# Mutating a minibinder against a coral GH16 domain-containing protein

The starting design is a 65-residue minibinder that sets two helices against a GH16 domain-containing protein from Pocilloporidae.

Target sequence, possibly one domain of the protein: MTTSIIADVEESEEEIESKWKGYFVDNRYSAGGPANNKWYMDINMAFGNNHQFTATGSDEVGDFNFEDGKITDGKVTFRKAYNSHNVYYEGEIKGTKLEGQWWLEDVPSIKGDWAMWPATSADI

Starting binder: GRIIIVDQDRVGIPPRDRDRMARLLRRRGATPEPQPGGILVVTLPDRPEALLAFTLILHKFQREQ

Co-folded model of the target and the binder:
């Protein structure tokens, strides 16, 4: 059962905005890369009514948007769009975190792990 | 579903926002039941996204610490 079932009175357009942090793992840079090949990203998530989300963010590759974000039955999918290329992300909800695998749109054999979680003093 | 007991005073939910938070929880599929003493008993549906949605909504209304 989704939270959007009862949104017929249409304050339902209220997005839930939340600051998140995350990383993706890219093992192509074992030498000279960040520790554990984790590339951290800062993310401003916006969760809509229909199991959908968007985001803006940045990491050392550049600024990006999350497009076509969906969370349904614990499964998470989105496309991370940099100016130069796209990266597909797929994963699952684990508690209040999201985690899974990414791959390059143009070279799907180039892939790695990712995780992201609400930033902050949200502590819990 | 899972039942979460929220002490709204301890977690920092301003009294003026409590009705609005409860309505948003309900619209997102939870069942909030106010109790005496600022306690809110929230029943979540049996879906993995329910806990995430609850956490995001709670965070939206928490007073900054």
């Amino acid at each position: 059962m989704t939270t959007s079932i009862i949104a017929d009175v249409e304050e339902s357009e209220e997005e839930i905005e939340s600051k998140w942090k995350g990383y993706f793992v890219d093992n192509r840079y074992s030498a000279g890369g960040p520790a554990n090949n984790k590339w951290y990203m800062d993310i401003n998530m916006a969760f809509g009514n229909n199991h959908q989300f968007t985001a803006t963010g940045s990491d050392e590759v550049g600024d990006f948007n999350f497009e076509d974000g969906k969370i349904t039955d614990g499964k998470v999918t989105f496309r991370k769009a940099y100016n130069s290329h796209n990266v597909y992300y797929e994963g699952e909800i684990k508690g209040t975190k999201l985690e899974g695998q990414w791959w390059l749109e143009d070279v799907p054999s180039i892939k790695g792990d990712w995780a992201m979680w609400p930033a902050t003093s949200a502590d819990i | 579903g899972r039942i979460i007991i929220v002490d709204q005073d301890r977690v920092g939910i301003p009294p003026r926002d409590r009705d609005r938070m409860a309505r948003l929880l309900r619209r997102r599929g939870a069942t909030p039941e106010p109790q005496p003493g600022g306690i809110l008993v929230v029943t979540l549906p049996d879906r993995p996204e329910a806990l995430l949605a609850f956490t995001l909504i709670l965070h939206k209304f928490q007073r900054e610490q």

On binder helix 1, R27 forms a salt bridge with target E11, and R28 lies against target I16. Helix 2 supplies most of the nonpolar contact: binder L51, L52 and T55 gather around target T96, with L52 also reaching target W20, while binder L56 and I57 meet target F47 and I16, respectively. Binder K60 pairs with target E14.

All structures here are computed, and each change in binding reflects how a prediction rates that mutant's interface, with nothing measured.

## 1. P14->K/R28->W

With P14->K/R28->W engineered in, the target is predicted to find the binder an essentially unchanged partner. Binder position 14, in a loop, makes no lasting contact either way. At 28, arginine's hydrogen bonds to the backbone of target E14 and G48 give way to a ring against target I16 and F47, and the pose shifts. The starting design remains the running best.

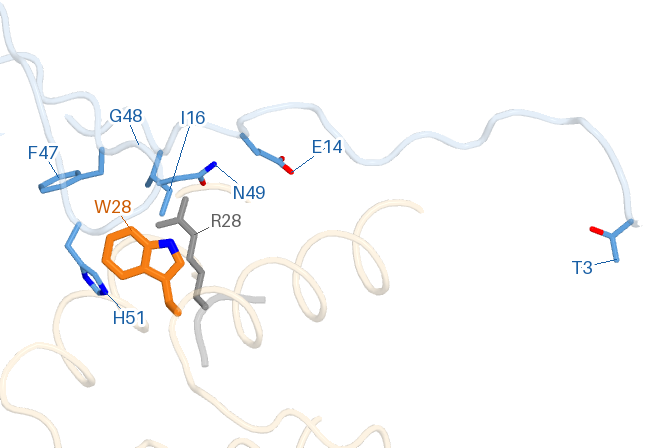
R28->W near target E14, I16, F47 and G48, with the old side chain gray, the new one orange and target residues blue. Dashes in these pictures mark polar contacts in a single prediction; the discussion ignores those that don't recur across predictions.

## 2. R28->W

Taken alone, R28->W is predicted to bind more tightly than the running best, and it is carried forward. The tryptophan rests against target I16 and H51, and binder L56 picks up target W20. Burying a ring seems to outweigh losing the arginine's hydrogen bonds and binder K60's salt bridge to target E14. P14->K apparently cancels this gain in the previous mutant, though its contacts do not say why.

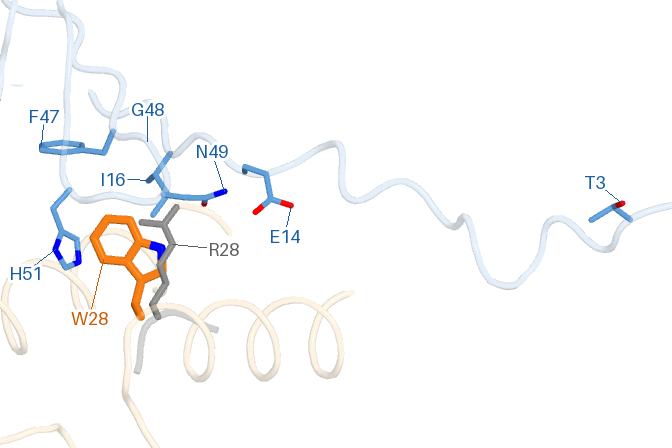
R28->W beside target I16, F47 and H51.

## 3. L56->A

Once L56->A is made, the modelled interaction is badly undermined. The leucine on helix 2 sits against target W20 and F47, and with alanine the binder cannot be placed reliably. This version of the binder probably depends on leucine's reach to those aromatic rings, and L56 stays.

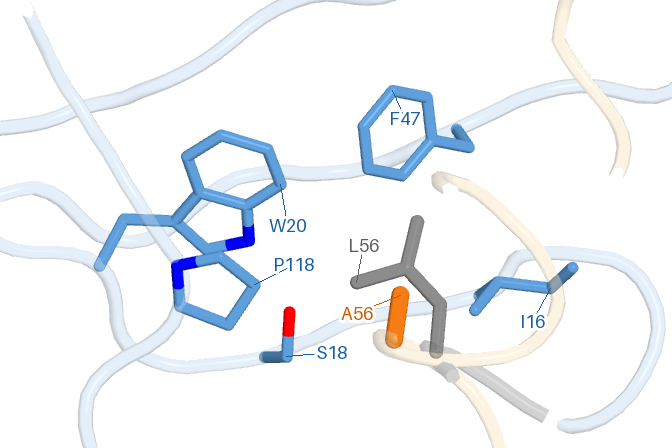
L56->A with target I16, W20, F47 and P118.

## 4. R20->Y/P48->H

If R20->Y/P48->H is applied, predicted binding goes down sharply. In the running best, binder R20 on helix 1 only grazes target E13, while loop residue P48 lies against target G74. The mutant has no trustworthy pose. Losing a positive charge near an acidic stretch could hurt, as could replacing a rigid proline, but the effects cannot be separated. Neither mutation is kept.

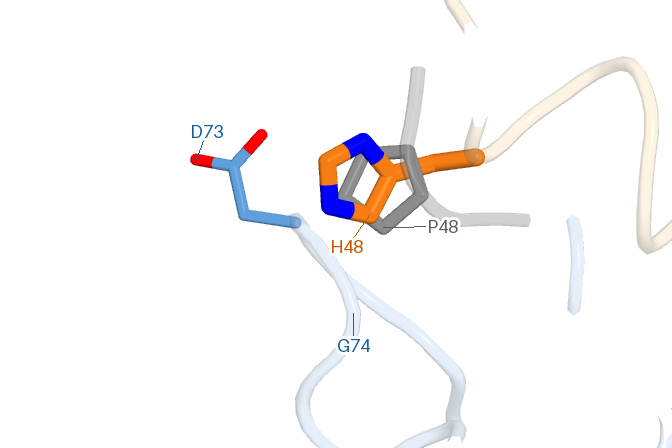
P48->H near target D73 and G74, with the mutant laid onto the earlier design's pose.

## 5. L52->N

Under L52->N, interaction with the target is expected to be strongly disfavoured. Binder L52 nestles against target W20 and T96, and no convincing complex emerges with asparagine. An amide of roughly similar size probably pays to shed its water without finding hydrogen-bond partners on this largely nonpolar patch. The leucine stays.

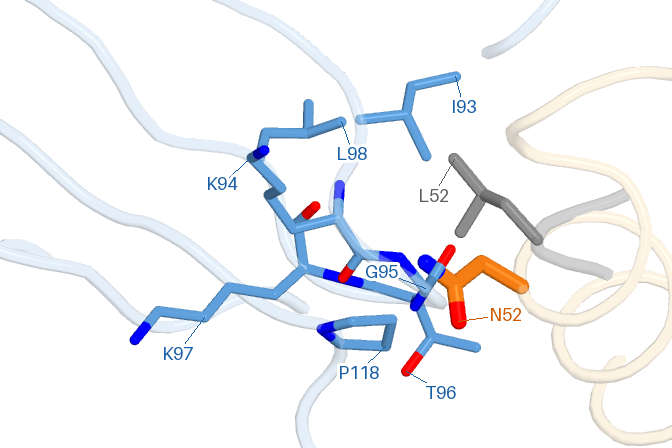
L52->N overlaid on the earlier design's pose, among target I93, T96, L98 and P118.

## 6. A53->Y/H59->R

With A53->Y/H59->R built in, the target is predicted to find the binder a much tighter partner. On helix 2, A53 has no stable contact, whereas tyrosine reaches target F47. Binder H59 only skims target T120 and S121, whereas arginine settles against T120. Binder W28 also gains target E15 and N49, although binder L56 leaves target W20 and binder E49 comes near the like-charged target D73.

Both longer side chains plausibly fill unused space, but this mutant cannot divide the credit. Both join R28->W in the running best.

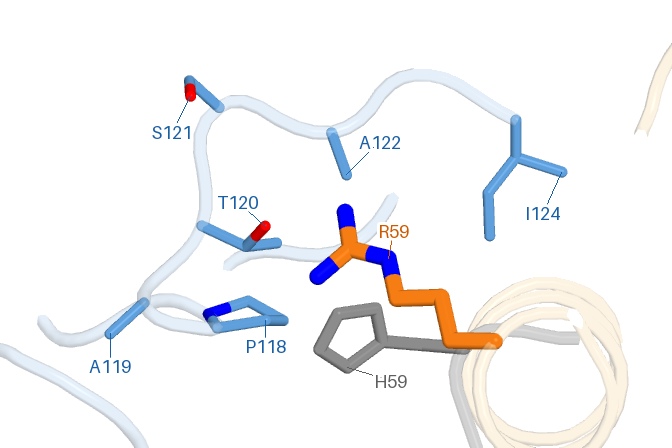
H59->R alongside target P118, T120 and S121.

## 7. L56->A

On this new background, L56->A is expected to bind far less tightly than the running best. Leucine here contacts target I16 and F47, while alanine merely brushes target S18, W20 and P118. The pose shifts: binder L52 and T55 gain target L98 and P118, but helix 1 loses contacts with target E13, E15 and N49. The binder may be moving to fill the gap at helix 1's expense. The mutation is dropped.

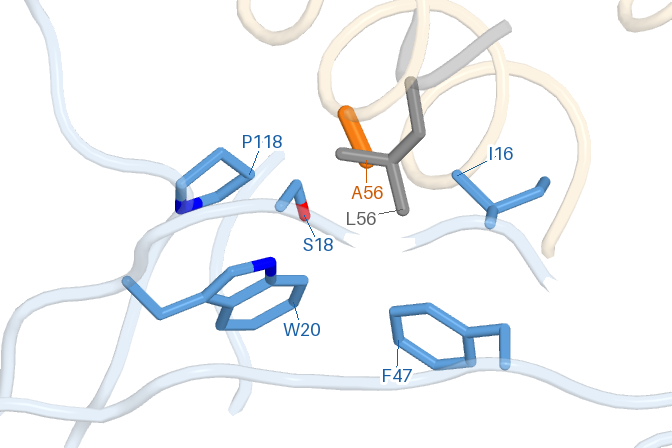
L56->A amid target I16, S18, W20, F47 and P118.

## 8. L56->Q

Once L56->Q is made, the computed interaction is severely weakened. Glutamine has the length that alanine lacks, yet it yields no dependable pose. Its polar tip is presumably a poor substitute for leucine against target I16 and F47, so the running best is unchanged.

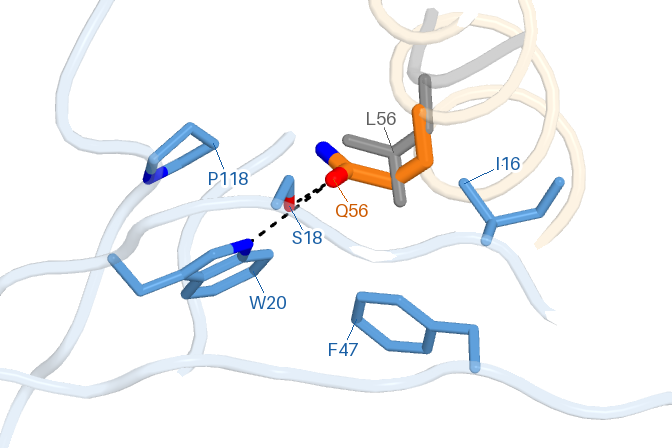
L56->Q with target I16, W20 and F47.

## 9. W28->F

If W28->F is applied, predicted binding goes up. Phenylalanine keeps tryptophan's contacts with target I16, F47, G48 and N49, giving up target E15. Binder Y53 now reaches target I16 and hydrogen-bonds to target H51, and binder P48 gains target I93. The smaller ring may let Y53 seat better on the patch they share. The running best now carries F28, Y53 and R59.

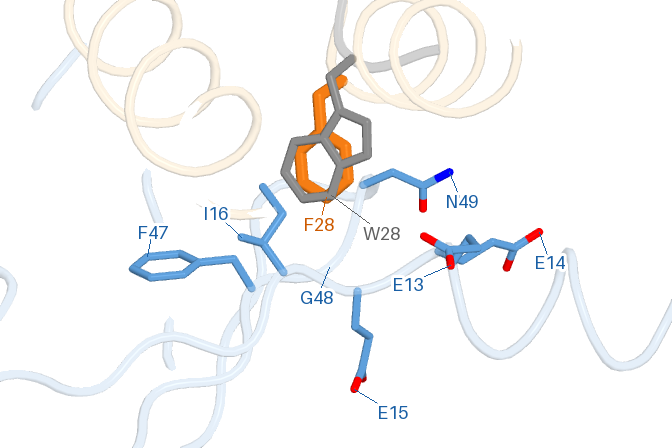
W28->F beside target E15, I16, F47, G48 and N49.

## 10. Y53->I

Under Y53->I, the modelled interaction is heavily disfavoured. Isoleucine still touches target F47, but loses target I16 and the hydrogen bond to target H51. Binder E49 also loses a hydrogen bond to the backbone of target D73. Hydrophobicity alone seems insufficient here, since a short, branched side chain offers neither tyrosine's reach nor its hydroxyl. Y53 stays.

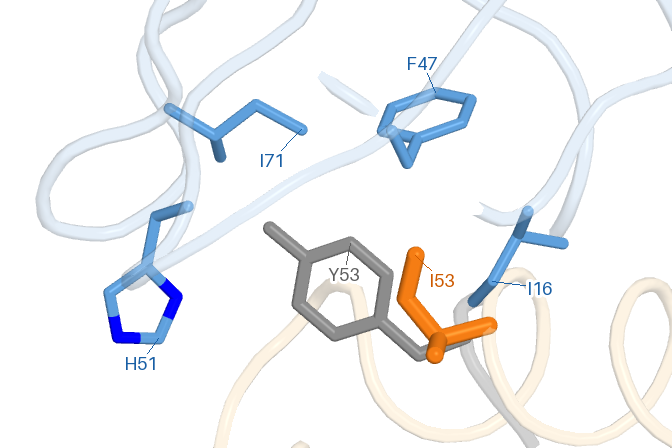
Y53->I among target I16, F47, H51 and I71.

## 11. R27->H

If R27->H is engineered in, the target is expected to find the binder about as tight a partner as before. Binder R27 by now only skirts target E13, E14 and N49. Histidine lies against E14 and N49 and hydrogen-bonds to both, while binder Y53 loses its bond to target H51. These changes may offset each other, and the mutation is not kept.

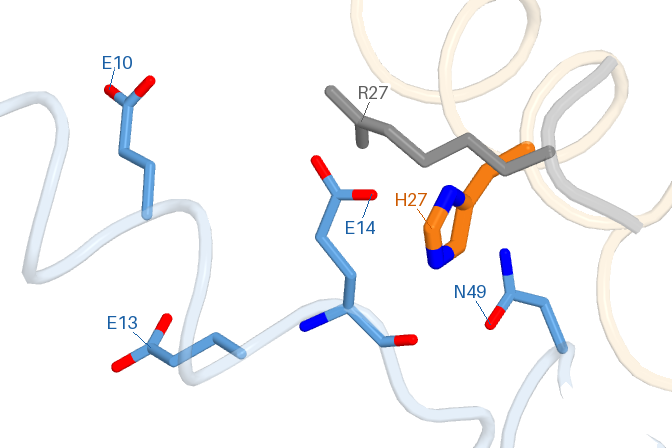
R27->H near target E13, E14 and N49.

## 12. R27->N

Taken alone, R27->N is predicted to bind about as tightly as the running best. Asparagine hydrogen-bonds to the backbone of target E13, and binder R23 gains a salt bridge to the same glutamate. Polar contacts compete with water, which may explain why rearranging them around position 27 buys so little. R27 stays.

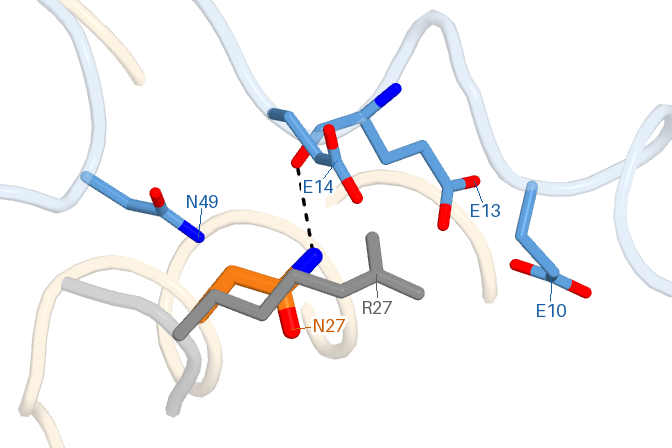
R27->N with target E10, E13, E14 and N49.

## 13. F28->R

Once F28->R restores the starting residue, the predicted interaction is undermined. Arginine touches target I16 and N49 and hydrogen-bonds to the backbone of target F47 and G48, but binder Y53 comes away from target I16 and F47. Those bonds apparently cannot pay for disrupting the nonpolar cluster, and F28 is retained.

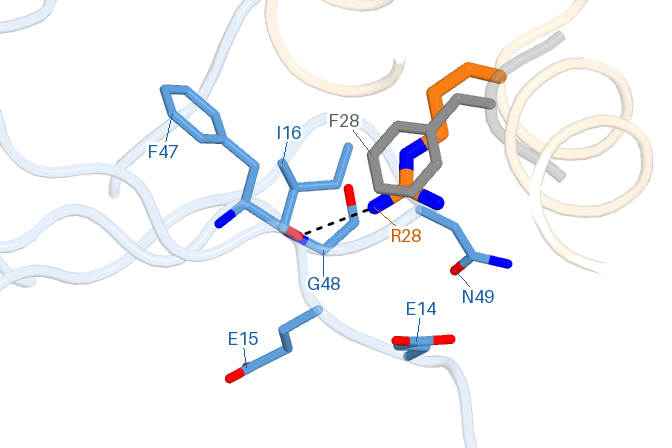
F28->R beside target I16, F47, G48 and N49.

## 14. F61->Y

If F61->Y is applied, computed binding stays roughly flat. Neither ring at this helix 2 position holds a contact with the target, so the added hydroxyl probably has little to act on. Elsewhere, binder R27 gains a salt bridge to target E14 and binder Y53 loses its hydrogen bond to target H51. The running best keeps F61.

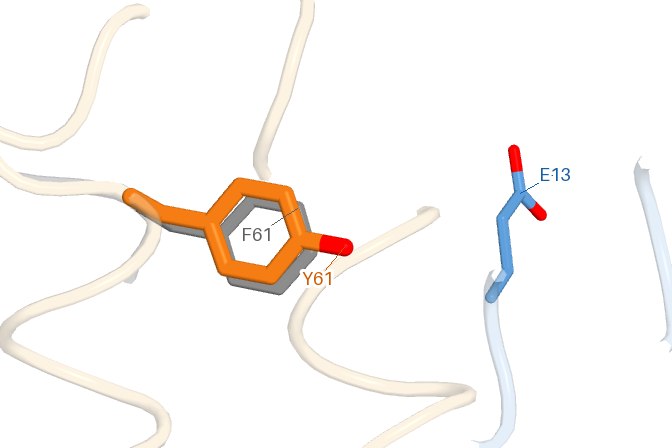
F61->Y shown with target E13.

## 15. Y53->T

Under Y53->T, interaction with the target is predicted to be strongly disfavoured. Where tyrosine spans target I16, F47 and H51, threonine hardly reaches H51. Binder F28 also trades target F47, G48 and N49 for H51, which suggests that the tyrosine helps position the neighbouring ring. The mutation is discarded.

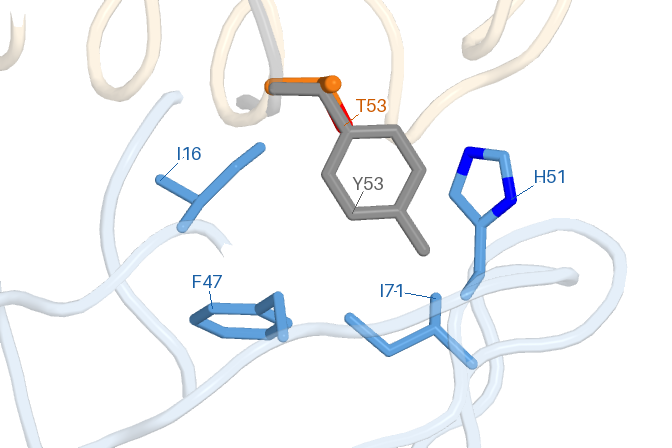
Y53->T among target I16, F47, H51 and I71.

## 16. L56->A

With L56->A engineered into the present binder, the target is predicted to find it a tighter partner. Leucine contacts target I16, F47 and P118, and alanine keeps only F47. Some other contacts go too, including binder F28's with target N49, but helix 1 gains: R23 forms a salt bridge with target E11, L24 meets target I16, and R27 hydrogen-bonds to the backbone of target S12.

This sequence differs from mutant 7 only in having F28 instead of W28, so the effect of position 56 depends on position 28. Perhaps the smaller ring lets the binder settle into the room that alanine leaves. A56 is carried forward.

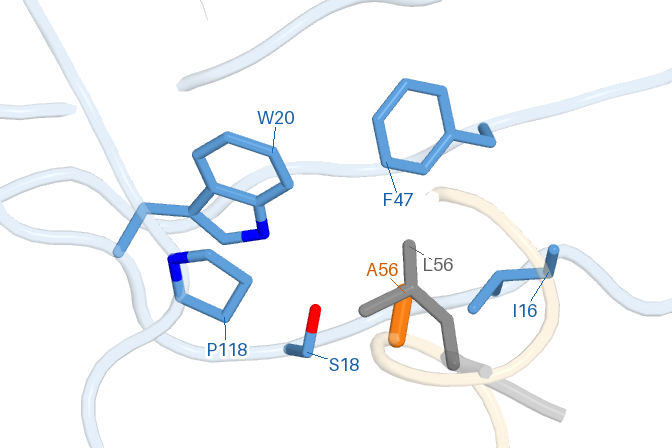
L56->A near target I16, F47 and P118.

## 17. F28->H

Taken alone, F28->H is expected to bind far less tightly than the running best. Histidine keeps target I16 but loses target F47 and G48. Helix 2 is affected too, with L52, Y53 and T55 losing target T96, I16 and P118, respectively. A smaller, polar ring seems unable to do the job of a hydrophobic one, and F28 stays.

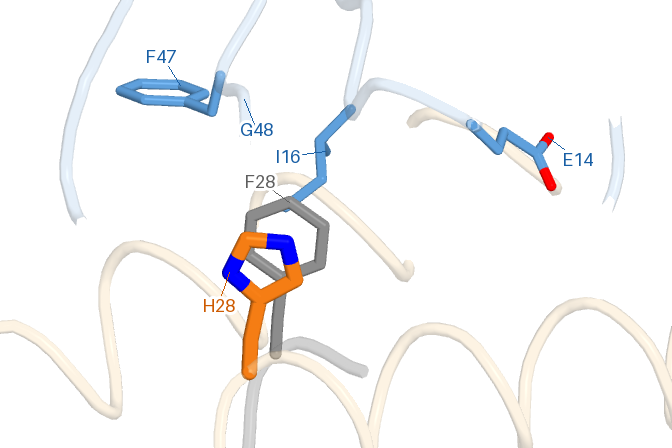
F28->H with target E14, I16, F47 and G48.

## 18. R47->L/E49->P

Once R47->L/E49->P is made, the modelled interaction is weakened. Binder loop residue R47 has a glancing contact with target H51, and leucine holds none. At binder 49, glutamate's contact with H51 is exchanged for proline against target I71 and I93. Leaving H51 or constraining the backbone early in helix 2 could be responsible, but neither mutation is tested alone. Both are dropped.

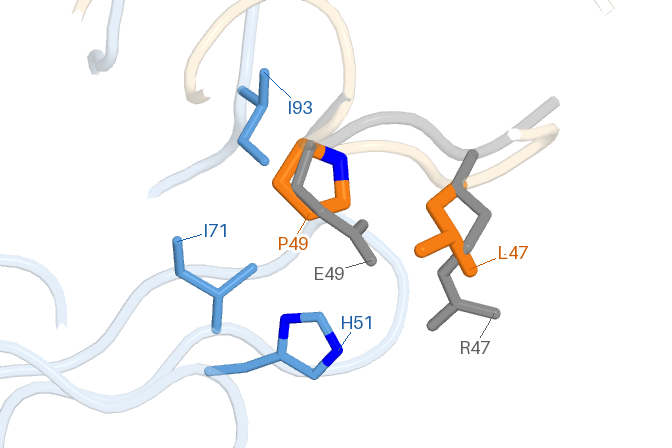
R47->L/E49->P near target H51, I71 and I93.

## 19. R23->E

If R23->E is applied, predicted binding falls steeply. Binder R23's salt bridge to target E11 disappears, and the glutamate finds no lasting partner. Despite some gains elsewhere, binder R20 also loses its salt bridge to target E14, and binder L24 leaves target I16. The target's run of glutamates probably repels the new negative charge on helix 1. R23 stays.

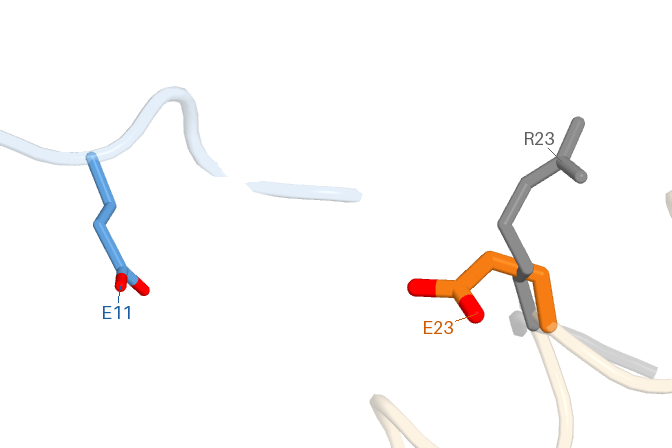
R23->E shown with target E11.

## The final design and what the target wants

The best design overall is mutant 16, carrying R28->F/A53->Y/L56->A/H59->R. It is predicted to bind far better than the start, with a confidently modelled interface.

Final binder: GRIIIVDQDRVGIPPRDRDRMARLLRRFGATPEPQPGGILVVTLPDRPEALLYFTAILRKFQREQ

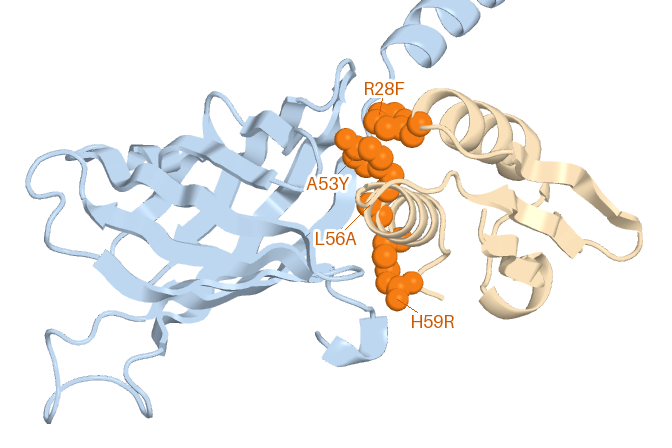
The whole final complex, with the target pale blue, the binder pale orange and side chains that differ from the start as orange spheres.

The predictions favour a pair of aromatic side chains over target I16 and F47. At binder 28, phenylalanine does better than tryptophan, arginine or histidine. At binder 53, tyrosine adds a hydrogen bond to target H51 and does far better than the shorter isoleucine or threonine. Binder 56 suits a nonpolar residue whose size depends on position 28: leucine with W28, alanine with F28. Next to this cluster, binder L52 covers target W20, F47, I93, T96 and L98, and appears to need its hydrophobic character.

Around that core, the predictions favour positive charge facing the target's acidic stretch, with binder R23 pairing with target E11, and binder R20 and K60 with target E14. Binder R59 rests against target T120, though its own contribution is never isolated, and binder 27 and 61 tolerate the replacements tried without gain. The changes the predictions advise against are polar side chains at binder 28, 52 or 56, a short side chain at 53, and a negative charge at 23.